Scientist: Which surface of the target does the binder cover?

Colleague: A patch of helices, with a short strand and loops alongside, on the NLI interacting factor from Agaricomycotina. The binder is a 93-residue helical minibinder. All structures and binding outcomes here are computed, not measured.

Scientist: The target sequence is MPTPPPSRTPTPTYSPSASLPIAPRKTPFHLPKTLVLDLDETLIHSTSRPLPAPGIHGLFGARRAASHTVEVVMGGRSTLYHVYKRPFVDFFLRKVSAWYTLVIFTASMQEYADPVIDWLDAGQGILGRRFFRESCTQMPNGSYTKNLALVEQDLARVCLVDNSPICYSVNEMNGIPIEGWTHDPSDEALLDLLPVLDSLRFTSDVRRVLGIRGYS

The starting binder is MKELEKLIKRVAEKLSLYKREPDGDFDEDEFEEIKSLFRQALKELERLEEEVDDDDDESDKLREFLREEKQDVIAYLAYAEYLRPQRRRRRRR

Co-folded model of the target and the binder:
């Protein structure tokens, strides 16, 4: 039963001695919860062929989705991926990294996901905890599930944002649905999440809220 | 407290339908009425918080319980708003 706690070097800025309560049950108020994020079609979209250029009569002054090319070598073969950021993803990651410990959990292979996540992280050091396909459980129909207990044993303190409900089916009460994204430059789904994620920081158990009272 | 539990249960049932059928027919007036009931619950929780006037251990536990319940209601309102089917369409244009 295995898993030692993840090695962390928290900066100890809080003295816990203020009151004499017993109550060890509560996590200190300054410790962030964990936010687990799916990668493909949640934060980015990748294709093996470039997406068509936006129409010339498209939005005047509109920014094209930021694209990036990733070369992935697996088994001696090279595949070129064109990666596009979901609108507002950089702003979203900056905001939620101040509220949560971030974890990427993807059903994709590490050799593809690492360079994509490195590009999203942009050297900020906020996306260092990563889980890949080998950490998922593959269902008989070929889909993958993500067991959040691998990320955080205290399930009251972890949420998963994923565009595929199957991915959080092991921990349905911890899942936050989001529509998958591939190309729409007007998508605002990541911004829509921010009020929810902000409010969940202060709850005692995210499952009471996200489960829509599923336990009662 | 019982009224709050009944309210949450009713809203959860309606929101579960939206979660399964994103384009459902949940009308805006009904949703606003439900949100109004949650705001009433918040006011009641705040009133109960102010009524706890003693500074003994039992009052401290009750005060903390009410604070936690209030935070859950705030979060549930934010999540209910996120699940509302028309919110995503209005943000497009």
């Amino acid at each position: 039963m295995p898993t030692p706690p993840p090695s962390r070097t928290p900066t100890p800025t809080y003295s816990p001695s203020a009151s004499l309560p017993i109550a060890p049950r509560k996590t200190p108020f300054h410790l962030p919860k964990t936010l687990v994020l799916d990668l493909d079609e949640t934060l980015i979209h990748s294709t093996s062929r470039p997406l068509p250029a936006p129409g010339i009569h498209g939005l005047f002054g509109a920014r094209r989705a930021a694209s990036h090319t990733v070369e992935v070598v697996m088994g001696g073969r090279s595949t070129l991926y064109h990666v596009y950021k979901r609108p507002f993803v950089d702003f979203f990651l900056r905001k939620v990294s101040a509220w949560y410990t971030l974890v990427i959990f993807t059903a994709s292979m590490q050799e593809y996901a690492d360079p994509v996540i490195d590009w999203l992280d942009a050297g900020q050091g906020i996306l260092g905890r990563r889980f890949f396909r080998e950490s998922c459980t593959q269902m008989p129909n070929g889909s993958y599930t993500k067991n959040l207990a691998l990320v955080e044993q205290d399930l009251a303190r972890v949420c998963l944002v994923d565009n595929s409900p199957i991915c959080y089916s092991v921990n349905e009460m911890n899942g936050i649905p989001i529509e998958g994204w591939t190309h729409d430059p007007s998508d605002e789904a990541l911004l829509d999440l921010l009020p929810v994620l902000d409010s969940l920081r202060f709850t005692s158990d995210v499952r009471r809220v996200l489960g829509i009272r599923g336990y009662s | 407290m019982k009224e709050l539990e009944k309210l949450i249960k009713r809203v959860a049932e309606k929101l579960s339908l939206y979660k399964r059928e994103p384009d459902g027919d949940f009308d805006e007036d009904e949703f606003e009425e439900i949100k109004s009931l949650f705001r009433q619950a918040l006011k009641e929780l705040e009133r109960l918080e102010e009524e706890v006037d003693d500074d003994d251990d039992e009052s401290d536990k009750l005060r903390e319980f009410l604070r936690e319940e209030k935070q859950d209601v705030i979060a549930y309102l934010a999540y209910a708003e996120y699940l509302r089917p028309q919110r995503r369409r209005r943000r497009r244009r």

Each trial is compared with the reference, the best design so far. What does E69→K + R91→M do?

Colleague: The binder's E69 and R91 form salt bridges with the target's R208 and E188, respectively. Replacing both is predicted to be neutral. The pose shifts, K69 sits near the like-charged R208, and M91 only grazes E188, so neither bridge seems essential.

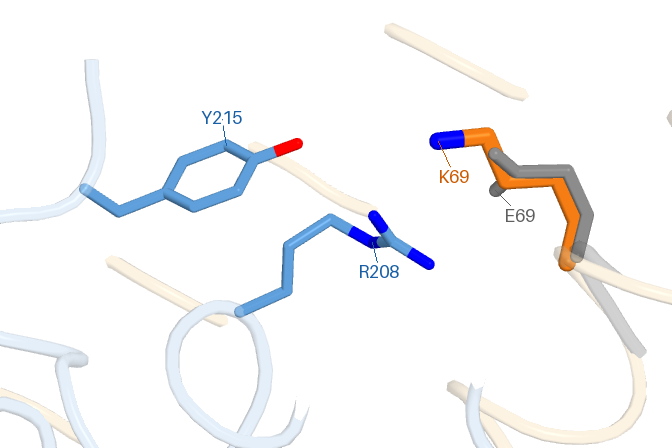
E69→K near R208 and Y215, with the old side chain gray, the new one orange and target residues blue. In every panel, a dashed line is a polar contact in that particular model; a bond that most other predictions lack is treated as absent in the text.

Scientist: And E64→D + D72→Y?

Colleague: E64 pairs with the target's K26, and D72 with R208. The variant ranks about level. D64 loses contact, while Y72 lies against T203, R208 and V209 and hydrogen-bonds to S204 and D205. These contacts may just offset the lost bridges.

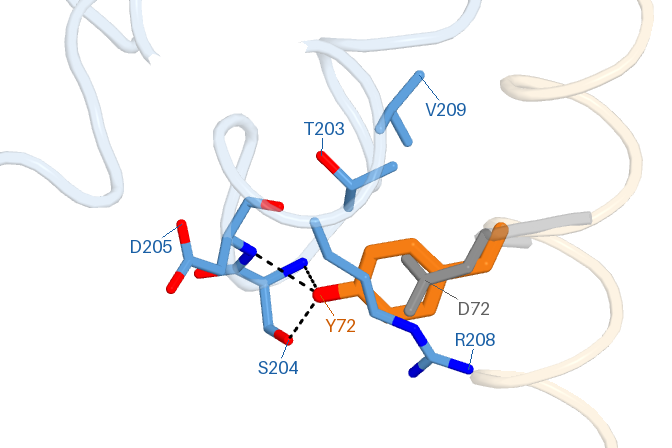
D72→Y with the target's T203, S204, D205, R208 and V209.

Scientist: What about D53→E + Q71→H + Y79→L?

Colleague: D53 is in a loop off the interface. On helix 3, Q71 touches the target's F202, and Y79 covers V196, V209, L210 and I212. The predicted effect is neutral. H71 keeps F202 and L79 keeps V209 and L210, suggesting that a smaller hydrophobic residue can serve at 79.

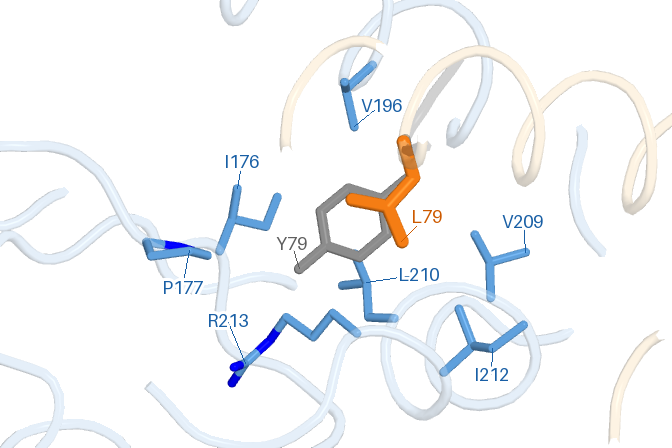
Y79→L among the target's V196, V209, L210 and I212.

Scientist: How does I8→Q + E69→D + Y79→D fare?

Colleague: I8 has no stable target contact, E69 pairs with R208, and Y79 occupies that hydrophobic patch. This is expected to hurt badly, and no reliable pose emerges. Burying aspartate's charge among nonpolar residues is a likely cause, though three mutations came together.

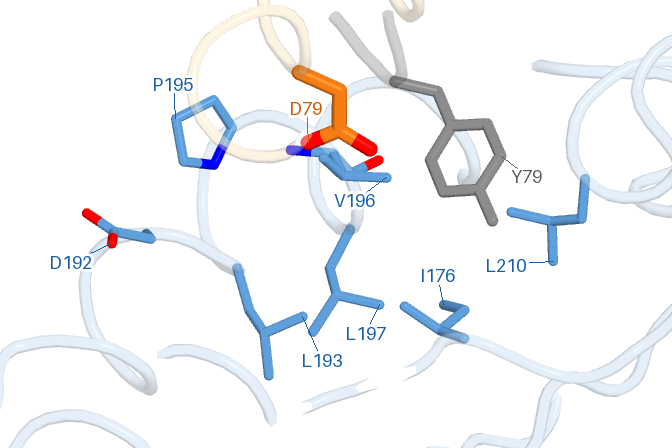
Y79→D laid onto the earlier design's pose, near the target's L193, V196 and L210.

Scientist: What happens with L7→K + Q71→H?

Colleague: L7 lies off the interface, and Q71 rests on F202. The pair is predicted to be neutral. Histidine again keeps F202, which may explain the tolerance, although the pose shifts and helix 1 loses its contacts with the target's I212 and P177.

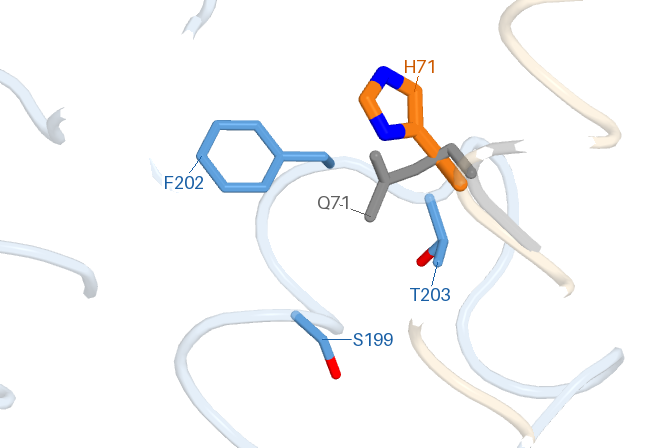
Q71→H beside the target's S199, F202 and T203.

Scientist: And A12→I + E64→K?

Colleague: A12 on helix 1 touches I212, and E64 bridges to K26. The ranking hardly moves. Neither new residue holds a contact, and the binder's K19 moves from P177 to I212. The bridge to K26 looks dispensable.

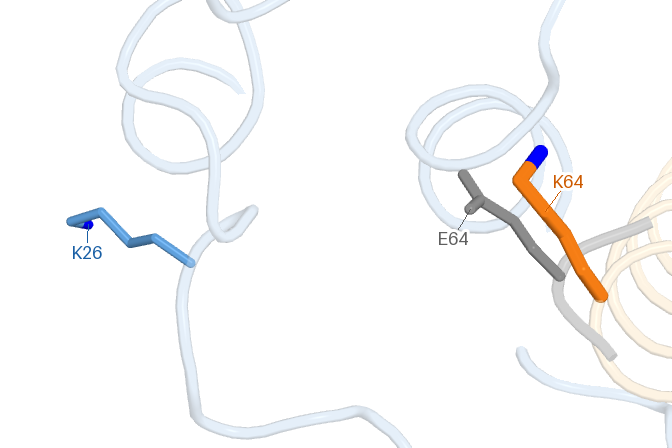
E64→K with the target's K26.

Scientist: What of E68→A + E69→K + R88→F?

Colleague: E68 pairs with K26 and E69 with R208, while R88 brushes P177, E179 and D192. The prediction is neutral. None of the replacements engages the target, but the binder's R89 gains a salt bridge with D192, perhaps compensating.

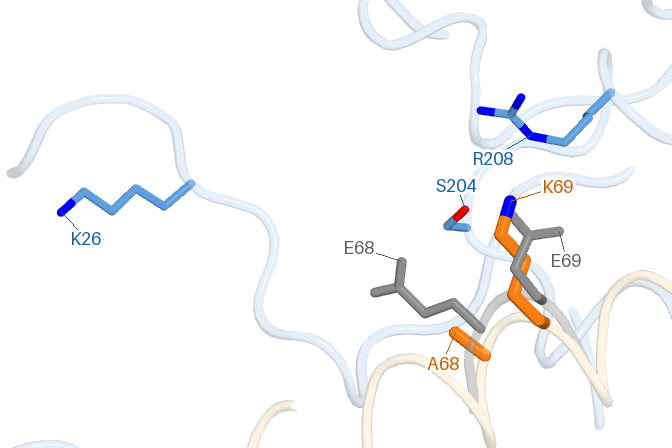
E69→K and E68→A near the target's K26, S204 and R208.

Scientist: How about D72→I + Y76→I?

Colleague: D72 bridges to R208, and Y76 lies on V209 and I212. The variant ranks about the same. I72 meets T203, R208 and V209, and I76 keeps both of tyrosine's partners, so nonpolar packing apparently can replace the charge pair.

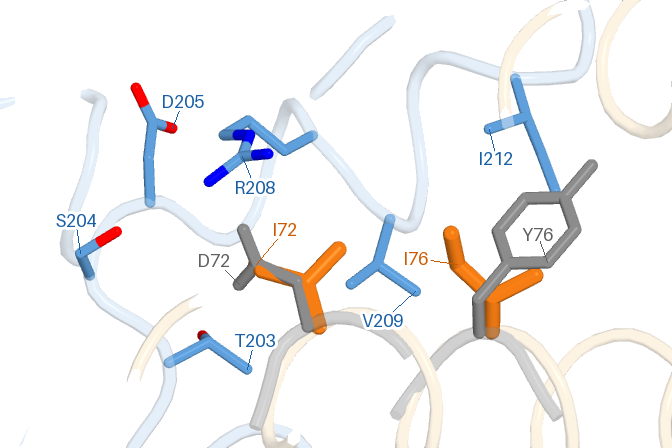
D72→I and Y76→I with the target's T203, R208, V209 and I212.

Scientist: And E68→T + Y79→F?

Colleague: E68 pairs with K26, and Y79 sits in the hydrophobic patch. This is predicted to be neutral. T68 only skims S204, while F79 holds V209 and L210, so tyrosine's hydroxyl seems unnecessary.

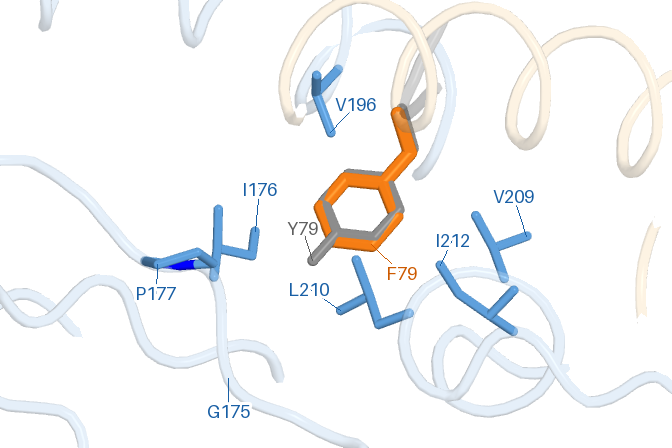
Y79→F near the target's V196, V209, L210 and I212.

Scientist: What does K19→L + Y79→D do?

Colleague: K19 touches P177, and Y79 covers V196, V209, L210 and I212. The result is predicted to be strongly deleterious, with no trustworthy pose. Both large drops share D79, whereas leucine and phenylalanine are tolerated there, which points to the cost of burying a charge.

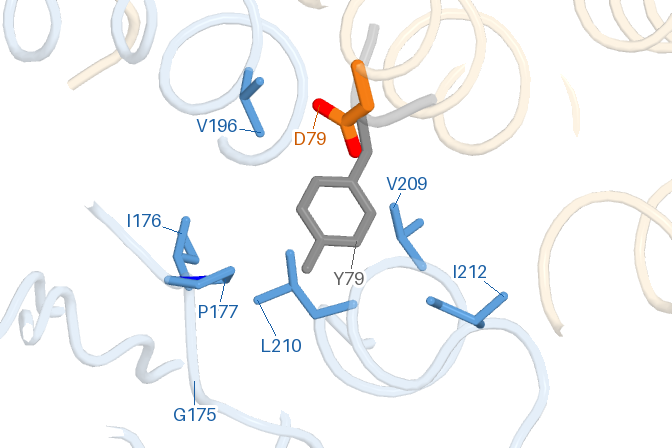
Y79→D laid onto the earlier design's pose, near the target's P177, V196, V209, L210 and I212.

Scientist: What about Q71→V + Y76→W?

Colleague: Q71 contacts F202, and Y76 contacts V209 and I212. They are expected to make little difference. V71 adds T203, and W76 adds packing and a backbone hydrogen bond with R208. The contacts don't explain why this brings no gain.

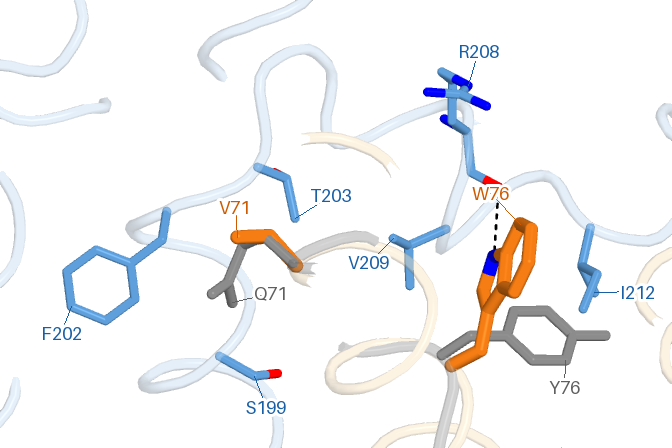
Y76→W and Q71→V with the target's F202, T203, R208, V209 and I212.

Scientist: And S16→D + Y76→F?

Colleague: S16 grazes I212, and Y76 rests on V209 and I212. The ranking is essentially unchanged. D16 makes no lasting contact, while F76 keeps both partners and adds R208. Position 76 seems to accept varied shapes.

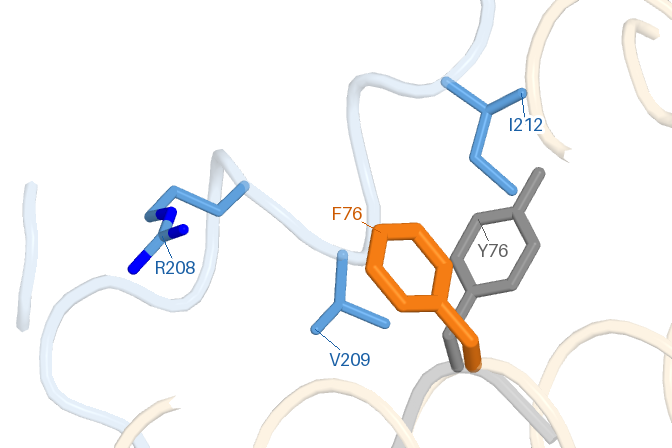
Y76→F against the target's R208, V209 and I212.

Scientist: How does E68→D + A75→I + R88→K fare?

Colleague: E68 pairs with K26, A75 nestles against S199 and V209, and R88 lightly touches P177, E179 and D192. The variant ranks lower. D68 and K88 lose contact, and I75 additionally reaches L200 and T203. Since losses at 68 and 88 were tolerated earlier, crowding at 75 is plausible, though unproven.

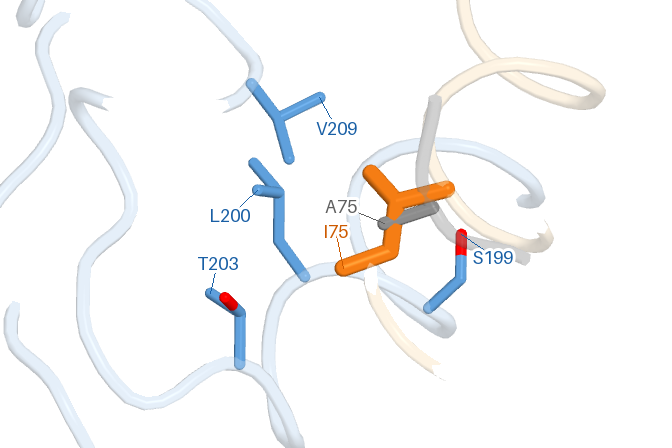
A75→I among the target's S199, L200, T203 and V209.

Scientist: What happens with E49→L + P85→K?

Colleague: Neither E49 on helix 2 nor P85 on helix 3 holds a target contact. The pair is expected to help and becomes the reference. L49 stays off the interface, but K85 forms a salt bridge with D192, as does R89, and A78 gains V196. Charge pairing and removing a proline from a helix could both contribute, though L49's share is unknown.

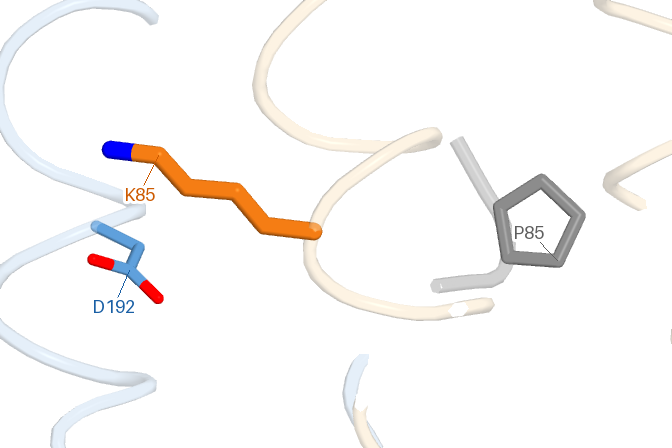
P85→K beside the target's D192, with the old binder laid onto the new pose.

Scientist: And L7→R + Y76→K + Y79→L?

Colleague: In this reference, L7 has no target contact, Y76 touches V209 and hydrogen-bonds to R208's backbone, and Y79 covers V196, V209 and L210. The set is predicted to be beneficial, and all three carry forward. R7 stays off the interface, K76 keeps V209, and L79 meets L210 and I212. A12 regains I212, and D72 settles against R208 and V209. Slimmer side chains may let the helices seat better, but no single mutation can be credited.

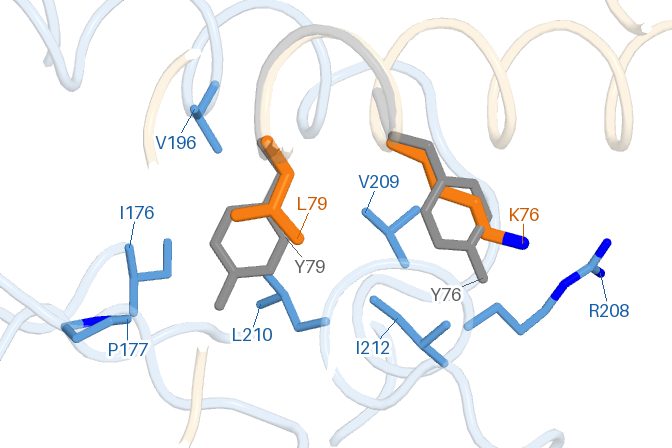
Y79→L and Y76→K with the target's V196, R208, V209, L210 and I212.

Scientist: What about L15→A + E68→Q?

Colleague: L15 now lies against I212, and E68 bridges to R208. This is expected to hurt. A15 loses contact, Q68 merely brushes S204, and in the shifted pose K19 loses its backbone hydrogen bonds to E172 and G175. Lost packing, lost charge pairing or both could be responsible.

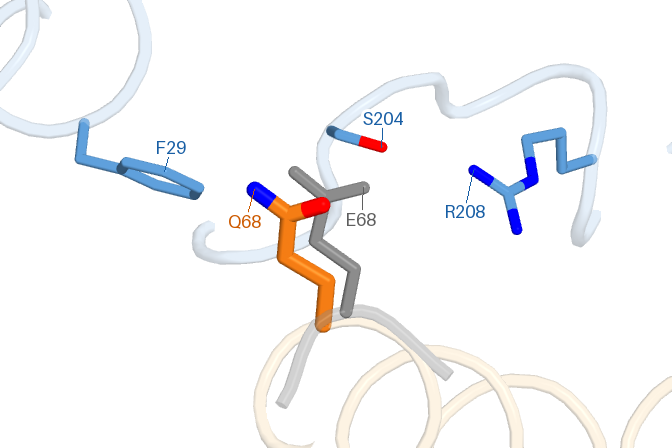
E68→Q near the target's F29, S204 and R208.

Scientist: And E21→K + Q71→N?

Colleague: E21 is in a loop without target contact, while Q71 touches F202 and T203 and hydrogen-bonds to S199's backbone. The predicted effect is neutral. N71 bonds to F202's backbone instead, probably an even trade, though the binder's R20 loses its bridge to E172.

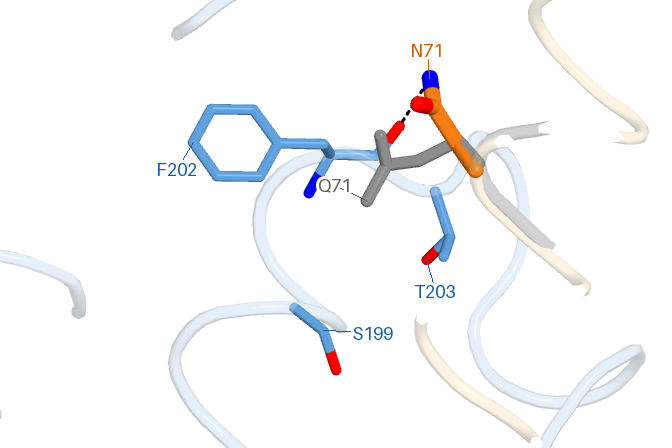
Q71→N with the target's S199, F202 and T203.

Scientist: What does E13→W + K85→F + Q86→E do?

Colleague: E13 skims I212, K85 pairs with D192, and Q86 hydrogen-bonds to P177's backbone. The variant ranks lower and adopts a different pose. W13 has no contact, F85 lies on D192, L193 and V196, and E86 hardly reaches P177. Removing a positive charge and adding a negative one near an acidic surface may be the cost.

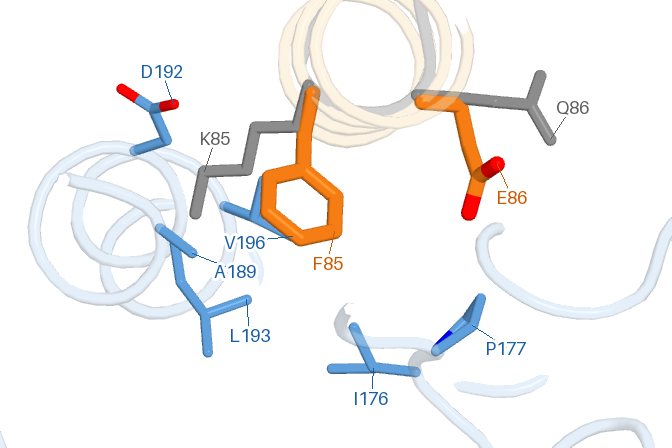
K85→F and Q86→E near the target's P177, D192, L193 and V196, with the old binder laid onto the new pose.

Scientist: Which design is best overall?

Colleague: The one carrying L7→R + E49→L + Y76→K + Y79→L + P85→K. It ranks far higher than the start, with a confidently predicted interface.

Its sequence is MKELEKRIKRVAEKLSLYKREPDGDFDEDEFEEIKSLFRQALKELERLLEEVDDDDDESDKLREFLREEKQDVIAKLALAEYLRKQRRRRRRR

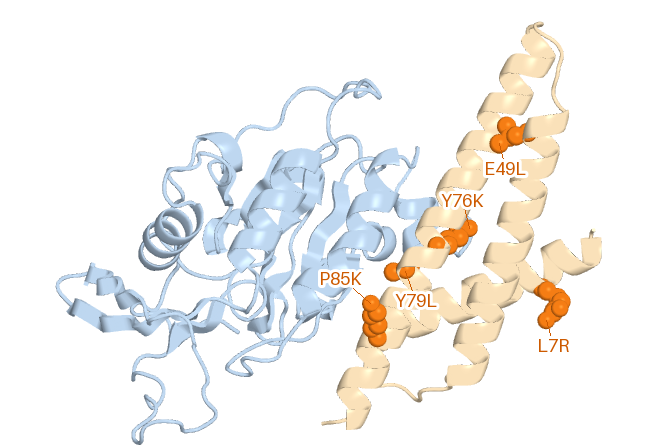
The final complex, with the target pale blue, the binder pale orange and side chains that differ from the start as orange spheres.

Scientist: So what does this target want from a binder?

Colleague: The predictions favor a nonpolar core on helix 3, with L79 on the target's L210 and I212, small alanines at 75 and 78, and Y82 over L193 and V196. From helix 1, L15 covers I212 and K19 hydrogen-bonds to the target's backbone.

Complementary charges flank that core. The binder's K85 and R89 face D192, R90 and R93 face E179, and E68, E69 and D72 face R208, although individual bridges often look replaceable. Positions 71 and 76 accept varied side chains, and extra contacts there bring no predicted gain.

Above all, the predictions argue against aspartate at 79. More tentatively, since the mutations came in groups, they disfavor enlarging A75, trimming L15 while neutralizing E68, and giving up the lysine at 85 and glutamine at 86.